# Designing a minibinder against the flagellar chaperone FlgN

A helical protein presents an awkward chemical problem: nonpolar side chains lie interleaved with charged and amide groups, and a binder has to cover the former without stranding the latter away from water. The target here was the flagellar export chaperone FlgN from Gammaproteobacteria, and the starting binder had 74 residues in three helices. All structures and binding effects were computed rather than measured, and may be mistaken.

Target sequence: MAEQEQKNVQLAKLLNQQKLRLQQMLSLLGEELEAIKVRNGELLVQLIEKKELQLEAIRNADSAFNNDASIDVINHTPELKDLQREINELLEQCQTQNEVCYLAATQNQVAVEQVKNLLIGGSKNTTYNEKGLKSSSGSLSRGLKA

Starting binder: DEEELEEQAAMFGELLARRAAMPGASFPERMRFFLEEIELYQKFMKLMFGSDDFSFSDEELLEIIEAALKKKKQ

In silico complex, binder last:
């Protein structure tokens, strides 16, 4: 009795702490999207590092309740199951925001590639162009000049 | 490295598709997919933004791209 009640209290504490970590991750993902939109590369590097630390904290905390015994207790304890549901909602929110960040970041990459192709083509004058793709990439990537 | 970036993007696309196809995943499965997805995204972002390619003014670069696309009329 007392042992099971103490386990429920410990799991509730762990799940609440994980919920807070996920709320912080969601906030970081919001900041990341803004940094992507304005193309602030220095801020993006800082946010990537902060996200790495937060992700590690979330991963380490998951190991404390990602086992058969703890999951069984969570599934049979209504208060813990409510916390699990809240965490699932935060996971979904984070994944949705992360997808938006990924799509925004890929738009930036395409823009950079298009400018690089225009600059290389303008200096090389690659006329129609499928043929010049190889020589422009080769000359740019070598770095040593003959 | 462009070849590595393409491989990471393909893996990320597969993870997104699997997430969309797994309604009702268990709590451990949802956490695992979340961790894997964010970790792969972190690798992708480090590859994309770890170079000096973002040293240019993006507004100027976008204006150049838009001008080039507009010149390429139908």
């Amino acid at each position: 009795m007392a042992e099971q009640e103490q386990k429920n209290v410990q799991l509730a504490k762990l799940l609440n702490q994980q919920k807070l970590r996920l709320q912080q991750m969601l906030s970081l993902l919001g900041e990341e999207l803004e940094a992507i939109k304005v193309r602030n590369g220095e801020l993006l590097v800082q946010l990537i590092e902060k996200k790495e630390l937060q992700l590690e904290a979330i991963r380490n905390a998951d190991s404390a309740f990602n086992n058969d015994a703890s999951i069984d207790v969570i599934n049979h304890t209504p208060e813990l199951k409510d916390l699990q549901r809240e965490i699932n909602e935060l996971l979904e929110q984070c994944q949705t925001q992360n997808e938006v960040c990924y799509l925004a970041a890929t738009q930036n990459q395409v823009a950079v590639e298009q400018v690089k192709n225009l600059l290389i083509g303008g200096s090389k004058n690659t006329t129609y162009n499928e043929k010049g793709l190889k020589s422009s990439s080769g000359s740019l990537s070598r770095g040593l000049k003959a | 490295d462009e070849e590595e970036l393409e491989e990471q993007a393909a893996m990320f696309g597969e993870l997104l598709a699997r997430r969309a196809a797994m309604p009702g995943a268990s709590f451990p499965e949802r956490m695992r997919f979340f961790l894997e997805e964010i970790e792969l995204y972190q690798k992708f972002m480090k590859l994309m933004f770890g170079s000096d390619d973002f040293s240019f003014s993006d507004e100027e670069l976008l204006e150049i791209i838009e001008a080039a696309l507009k010149k390429k009329k139908q």

The binder's second helix supplied most of the initial interface. Each mutant was made from, and compared with, the best design so far, called the baseline.

1. F27Y with F44N, both in helix 2, yielded a looser predicted binder. Y27 gained a hydrogen bond to target D62 but left N88. F44 had covered target Y102, A105 and T106, whereas asparagine reached only Y102. The pose shifted, and the lost nonpolar cover may have outweighed the new bond, although the mutations were not tested separately.

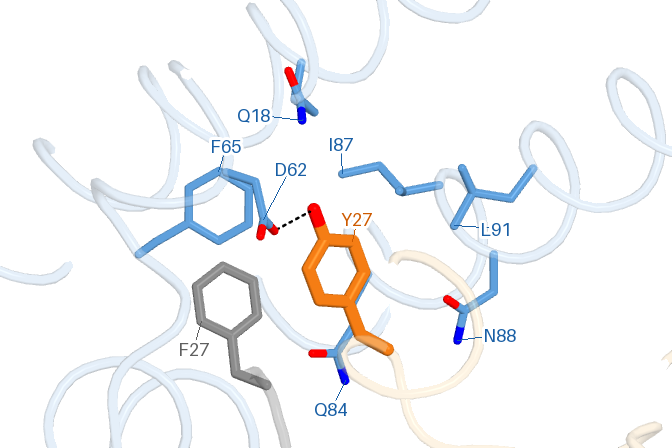
F27Y near target D62, F65 and I87, with the old binder laid onto the new pose; the old side chain is gray, the new one orange and the target's residues blue. These views use one predicted model apiece and draw its polar contacts as dashes; the description keeps to bonds found in a majority of the models.

2. Relative to the baseline, Y41N with M48L was predicted to bind better. The tyrosine had hydrogen-bonded to target E32 and lain against N98, C101 and Y102; the smaller asparagine bonded to N98 instead. L48 kept methionine's contacts with target A105 and Q109. The binder resettled, its R30 forming a salt bridge with target E92, so shedding bulk may have let the helix seat better. Both mutations were carried forward.

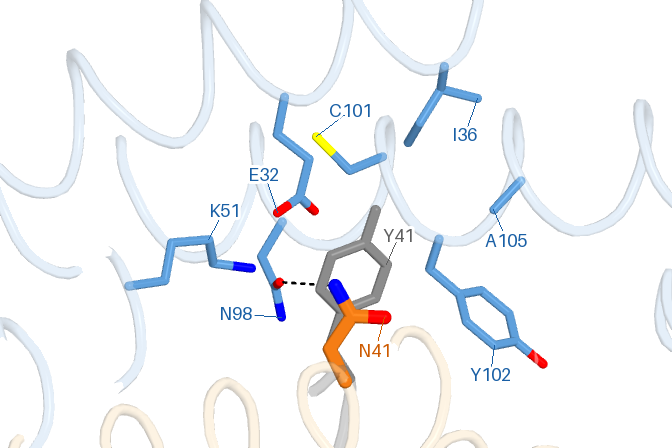
Y41N among target E32, N98, C101 and Y102.

3. E6W, in helix 1, may have rendered the binder less potent, according to the prediction. The glutamate had only grazed target S135, and tryptophan found no lasting partner. The pose moved and binder E37 traded one hydrogen bond for another, but the contacts offered no clear explanation.

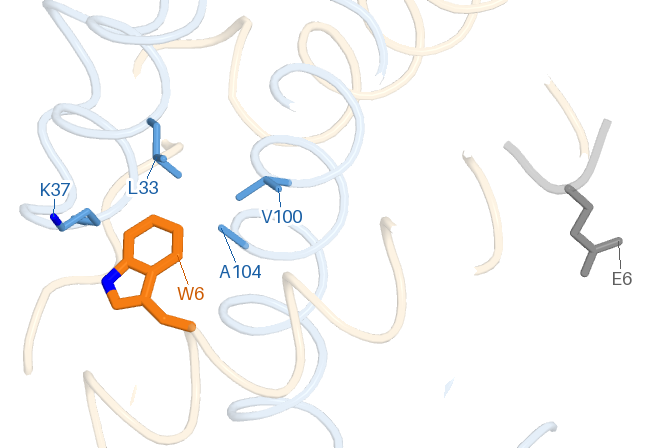
E6W with target L33, K37, V100 and A104, the old binder laid onto the new pose.

4. The mutant M31D with L47D was classed as strongly reducing predicted affinity, and no reliable complex emerged. M31 had rested against target D62 and L91, while L47 had no regular partner. An aspartate between an acid and a leucine would plausibly suit neither, though a second charge on helix 2 could also have hurt.

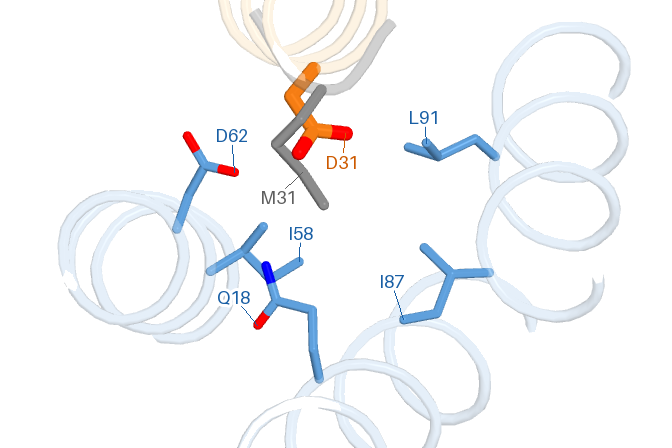
M31D beside target I58, D62 and L91.

5. With G50W, the computed affinity stayed about where it was. Neither residue at this end of helix 2 engaged the target steadily, so the ring presumably had nothing to bury against. The pose shifted, and glycine was retained.

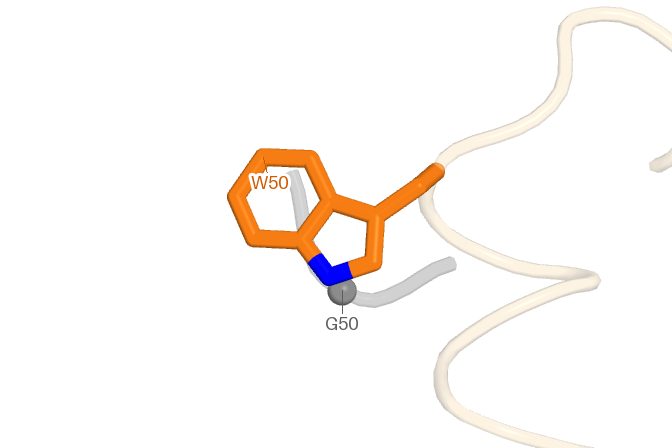
G50W, with the old binder laid onto the new pose and no target residue near enough to draw.

6. F12Y, in helix 1, seemed unfavorable to predicted binding. Phenylalanine had touched target E99 and Y102; tyrosine kept Y102 and hydrogen-bonded to N98, but left E99 as the pose shifted. A hydroxyl gives up water on entering an interface, and the new bond may not have repaid that cost.

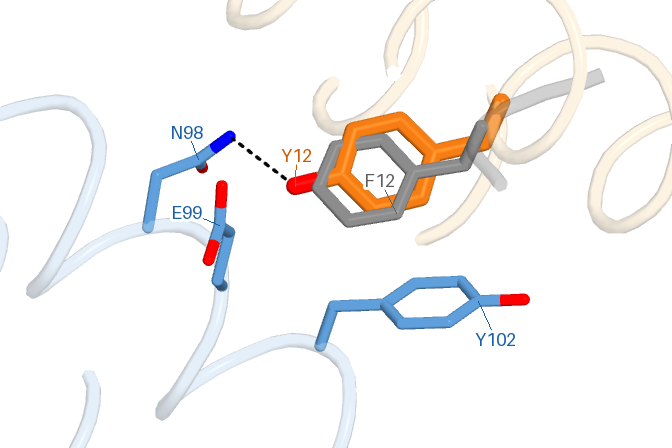
F12Y near target N98, E99 and Y102.

7. M31I yielded a looser binder in the model. Isoleucine stayed against target D62 but exchanged L91 for F65 in an altered pose. Being nonpolar was apparently not enough: the shorter, branched side chain probably lacked methionine's reach.

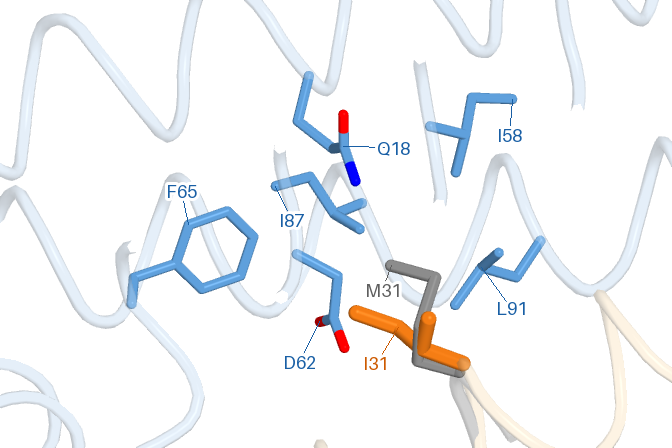
M31I among target D62, F65 and L91.

8. Against the same baseline, M31Y was predicted to bind far worse, and the binder could not be placed with confidence. A rigid ring may not have fitted where methionine lay between target D62 and L91. Together, the substitutions here suggested a need for a slender, flexible, nonpolar chain.

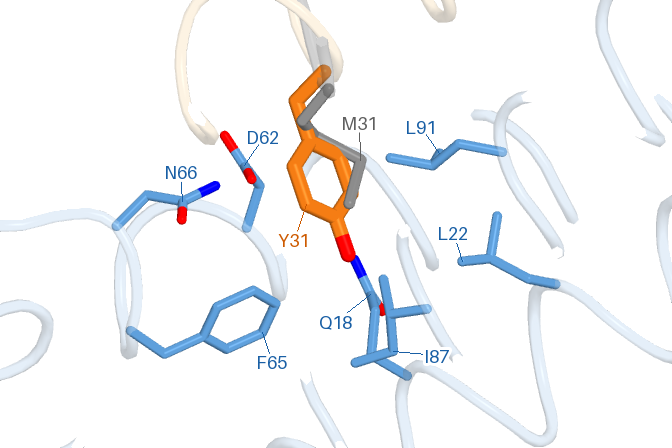
M31Y with target L22, D62, F65 and L91.

9. Q42S, in helix 2, made the binder more potent in the prediction. Glutamine had hydrogen-bonded to target K51, E52 and the backbone of I48; serine kept only the bond to K51, while touching E52. In the shifted pose, binder L35, I38 and N41 gained contact with target L55, K51 and Y102, respectively. A closer fit of these neighbors probably outweighed the lost bonds, and S42 joined the baseline.

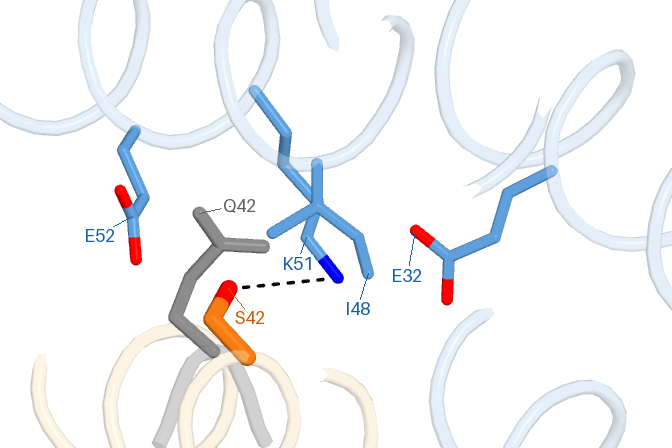
Q42S near target I48, K51 and E52.

10. F33H with N41D fell into the affinity-reducing class, by a large computed margin. Position 33 merely brushed target Q95 before and after. D41 formed a salt bridge with target K51, but sat near the like charge of E32 and no longer hydrogen-bonded to N98; binder S42 also lost its bond to K51. The aspartate was the likelier cause, since it cannot donate a hydrogen bond as the amide does.

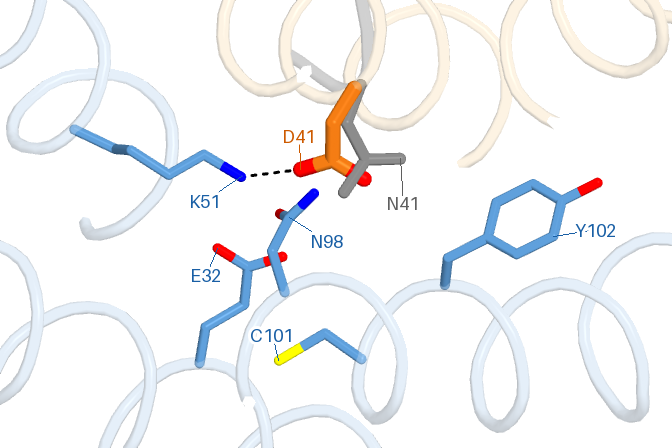
N41D with target E32, K51 and N98.

11. With R19E and E39A, the predicted affinity fell sharply. Binder R19, in helix 1, had paired with target E99, and binder E39, in helix 2, with target R59. Both salt bridges vanished, leaving E19 hydrogen-bonded to target Q95 and A39 hardly reaching L55. Complementary charges appeared to matter, though their separate worth remained unknown.

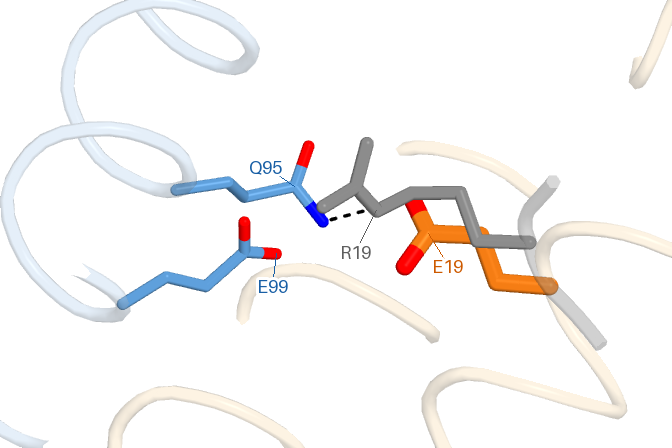
R19E beside target Q95 and E99.

12. The combination of F12H, R30Y and L35F appeared highly unfavorable to computed binding and gave no dependable structure. F12 had lain on target Y102, L35 against L55 and R59, and R30 lightly along N88, L91 and Q95. Crowding at position 35 or added polarity at 12 could have been responsible, but no single mutation could be blamed.

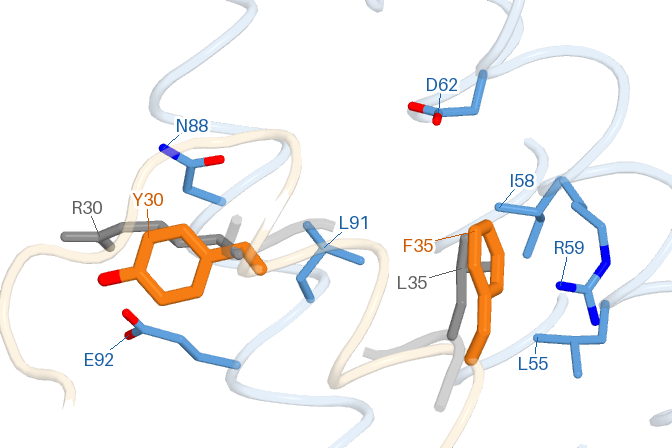
L35F and R30Y with target L55, R59, N88 and L91.

13. G13E, P28K and M45I together yielded a tighter predicted binder. Where glycine in helix 1 had offered no steady contact, E13 lay against target Y102 and hydrogen-bonded to it. K28, early in helix 2, kept proline's contacts with target N66 and I71, adding N67 and a salt bridge to D68. I45 held target I48 and gained L44, giving up I36, C101 and A105. The new polar partnerships plausibly helped, but none was isolated, and all three mutations were kept.

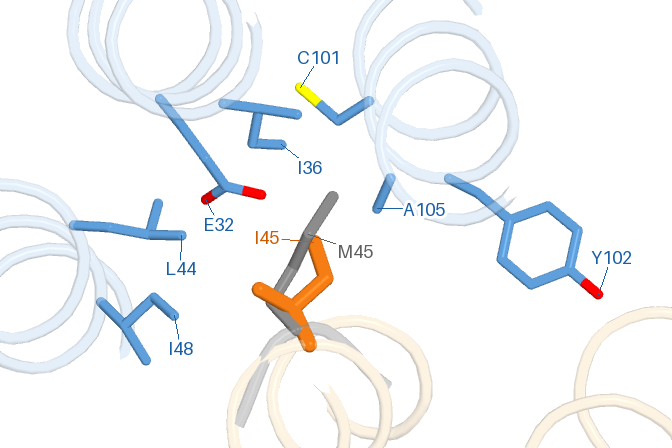
M45I among target I36, L44, I48 and A105.

14. Relative to this baseline, E2D with F33V was expected to bind worse. Both sites were marginal: position 2, in helix 1, lost a fleeting touch with target N129, and position 33 still skimmed Q95. However, binder F34 lost target M25 and L55, hinting at an indirect effect on the nonpolar core.

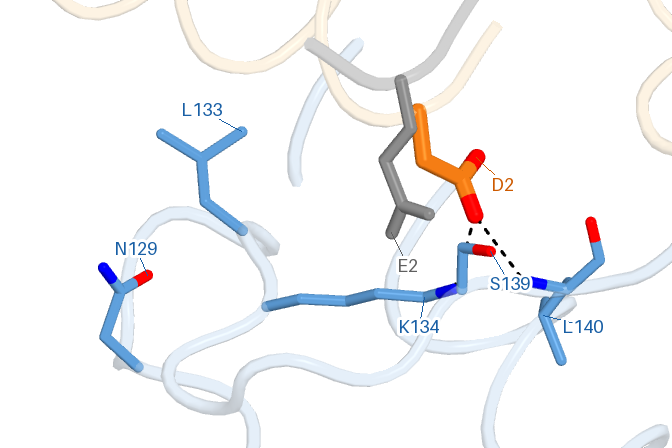
E2D with target N129, L133 and K134.

15. A9R, in helix 1, left the binder about equally potent in the model. Arginine preserved alanine's contact with target Y102 and added hydrogen bonds to T106 and Q109, while binder F44 lost T106. The new bonds may only have offset that loss and the cost of ordering a long side chain, and alanine remained.

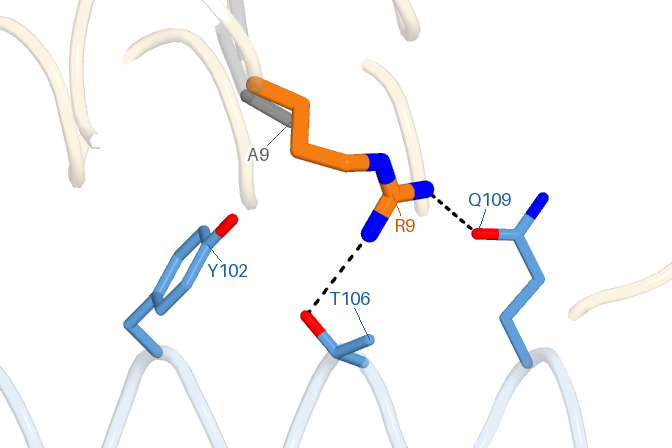
A9R near target Y102, T106 and Q109.

16. The mutant carrying A9V, R19L and F34Y was classed as far weaker in predicted affinity, with no trustworthy binding mode. A9 had touched target Y102, and leucine could not replace R19's salt bridge to target E99. F34, in helix 2, had filled a largely nonpolar pocket of target L22, M25, L55, I58, L91, C94 and Q95. A hydroxyl there would probably be costly, although any of the mutations could have contributed.

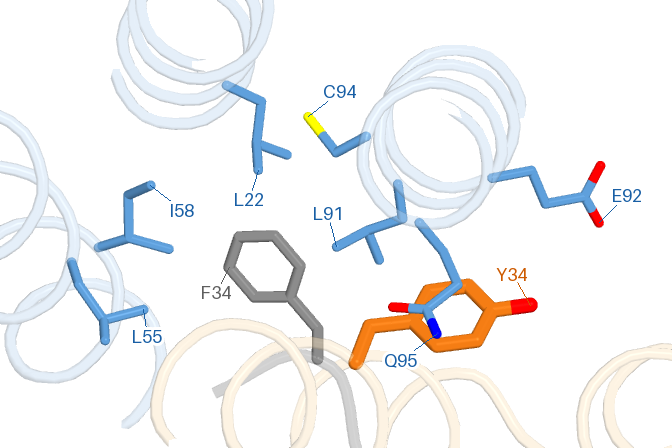
F34Y among target L22, L55, I58, L91 and C94.

17. With F12Y and F34M, the modelled affinity fell. Y12 remained on target Y102, and methionine kept target L22, L91, C94 and Q95 but lost M25, L55 and I58. Binder K28 also lost its salt bridge. The pocket looked underfilled, but F12Y had fared worse on its own earlier, so F34M could not take all the blame.

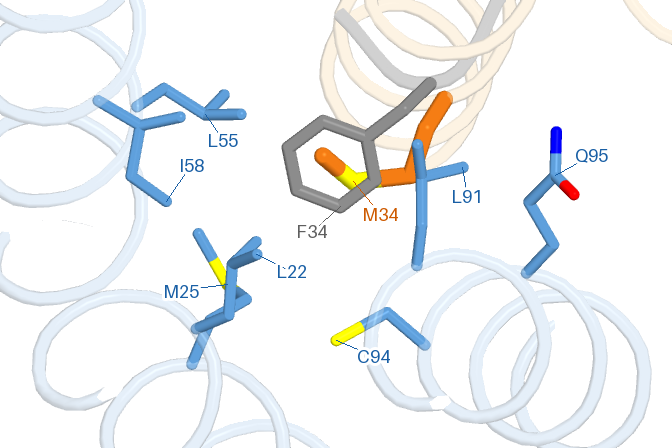
F34M among target L22, M25, L55, I58 and L91.

The best design was mutant 13, which carried G13E, P28K, Y41N, Q42S, M45I and M48L. It was predicted to bind far better than the starting binder, with a confidently modelled interface.

Final binder: DEEELEEQAAMFEELLARRAAMPGASFKERMRFFLEEIELNSKFIKLLFGSDDFSFSDEELLEIIEAALKKKKQ

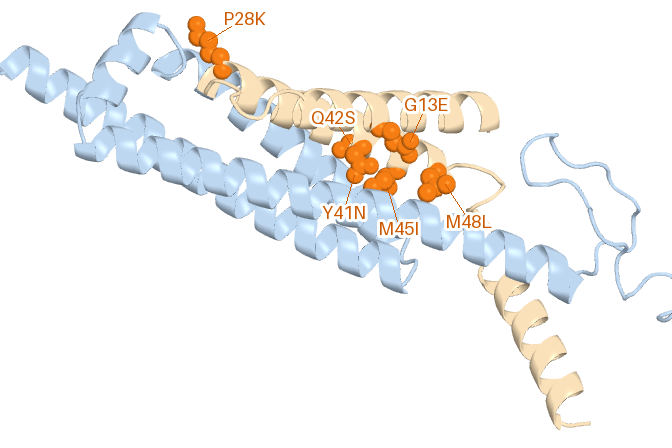
The final complex, with the target pale blue, the binder pale orange and the side chains that differ from the start as orange spheres.

The predictions favored a nonpolar core on helix 2: phenylalanine at binder position 34 in the pocket around target L22, I58 and L91, and flexible methionine at 31, flanked by F27, L35 and I38. Further along, they favored a neutral amide at 41 facing target N98, a small serine at 42 facing target K51, and aliphatic residues at 45 and 48. Target Y102 was best served by binder F12, E13 and F44. Around the core, the favored design matched charges, pairing binder R19, K28, R30, E39 and K46 with target E99, D68, E92, R59 and E52, respectively, although much of this evidence came from combined mutations.

The predictions disfavored branching or a ring at 31, mutants placing acids at 31 or 41, and those adding hydroxyls to the interface phenylalanines. Tryptophans that found no partner brought no predicted gain, and extra hydrogen bonds appeared to matter less than how well the helix fitted.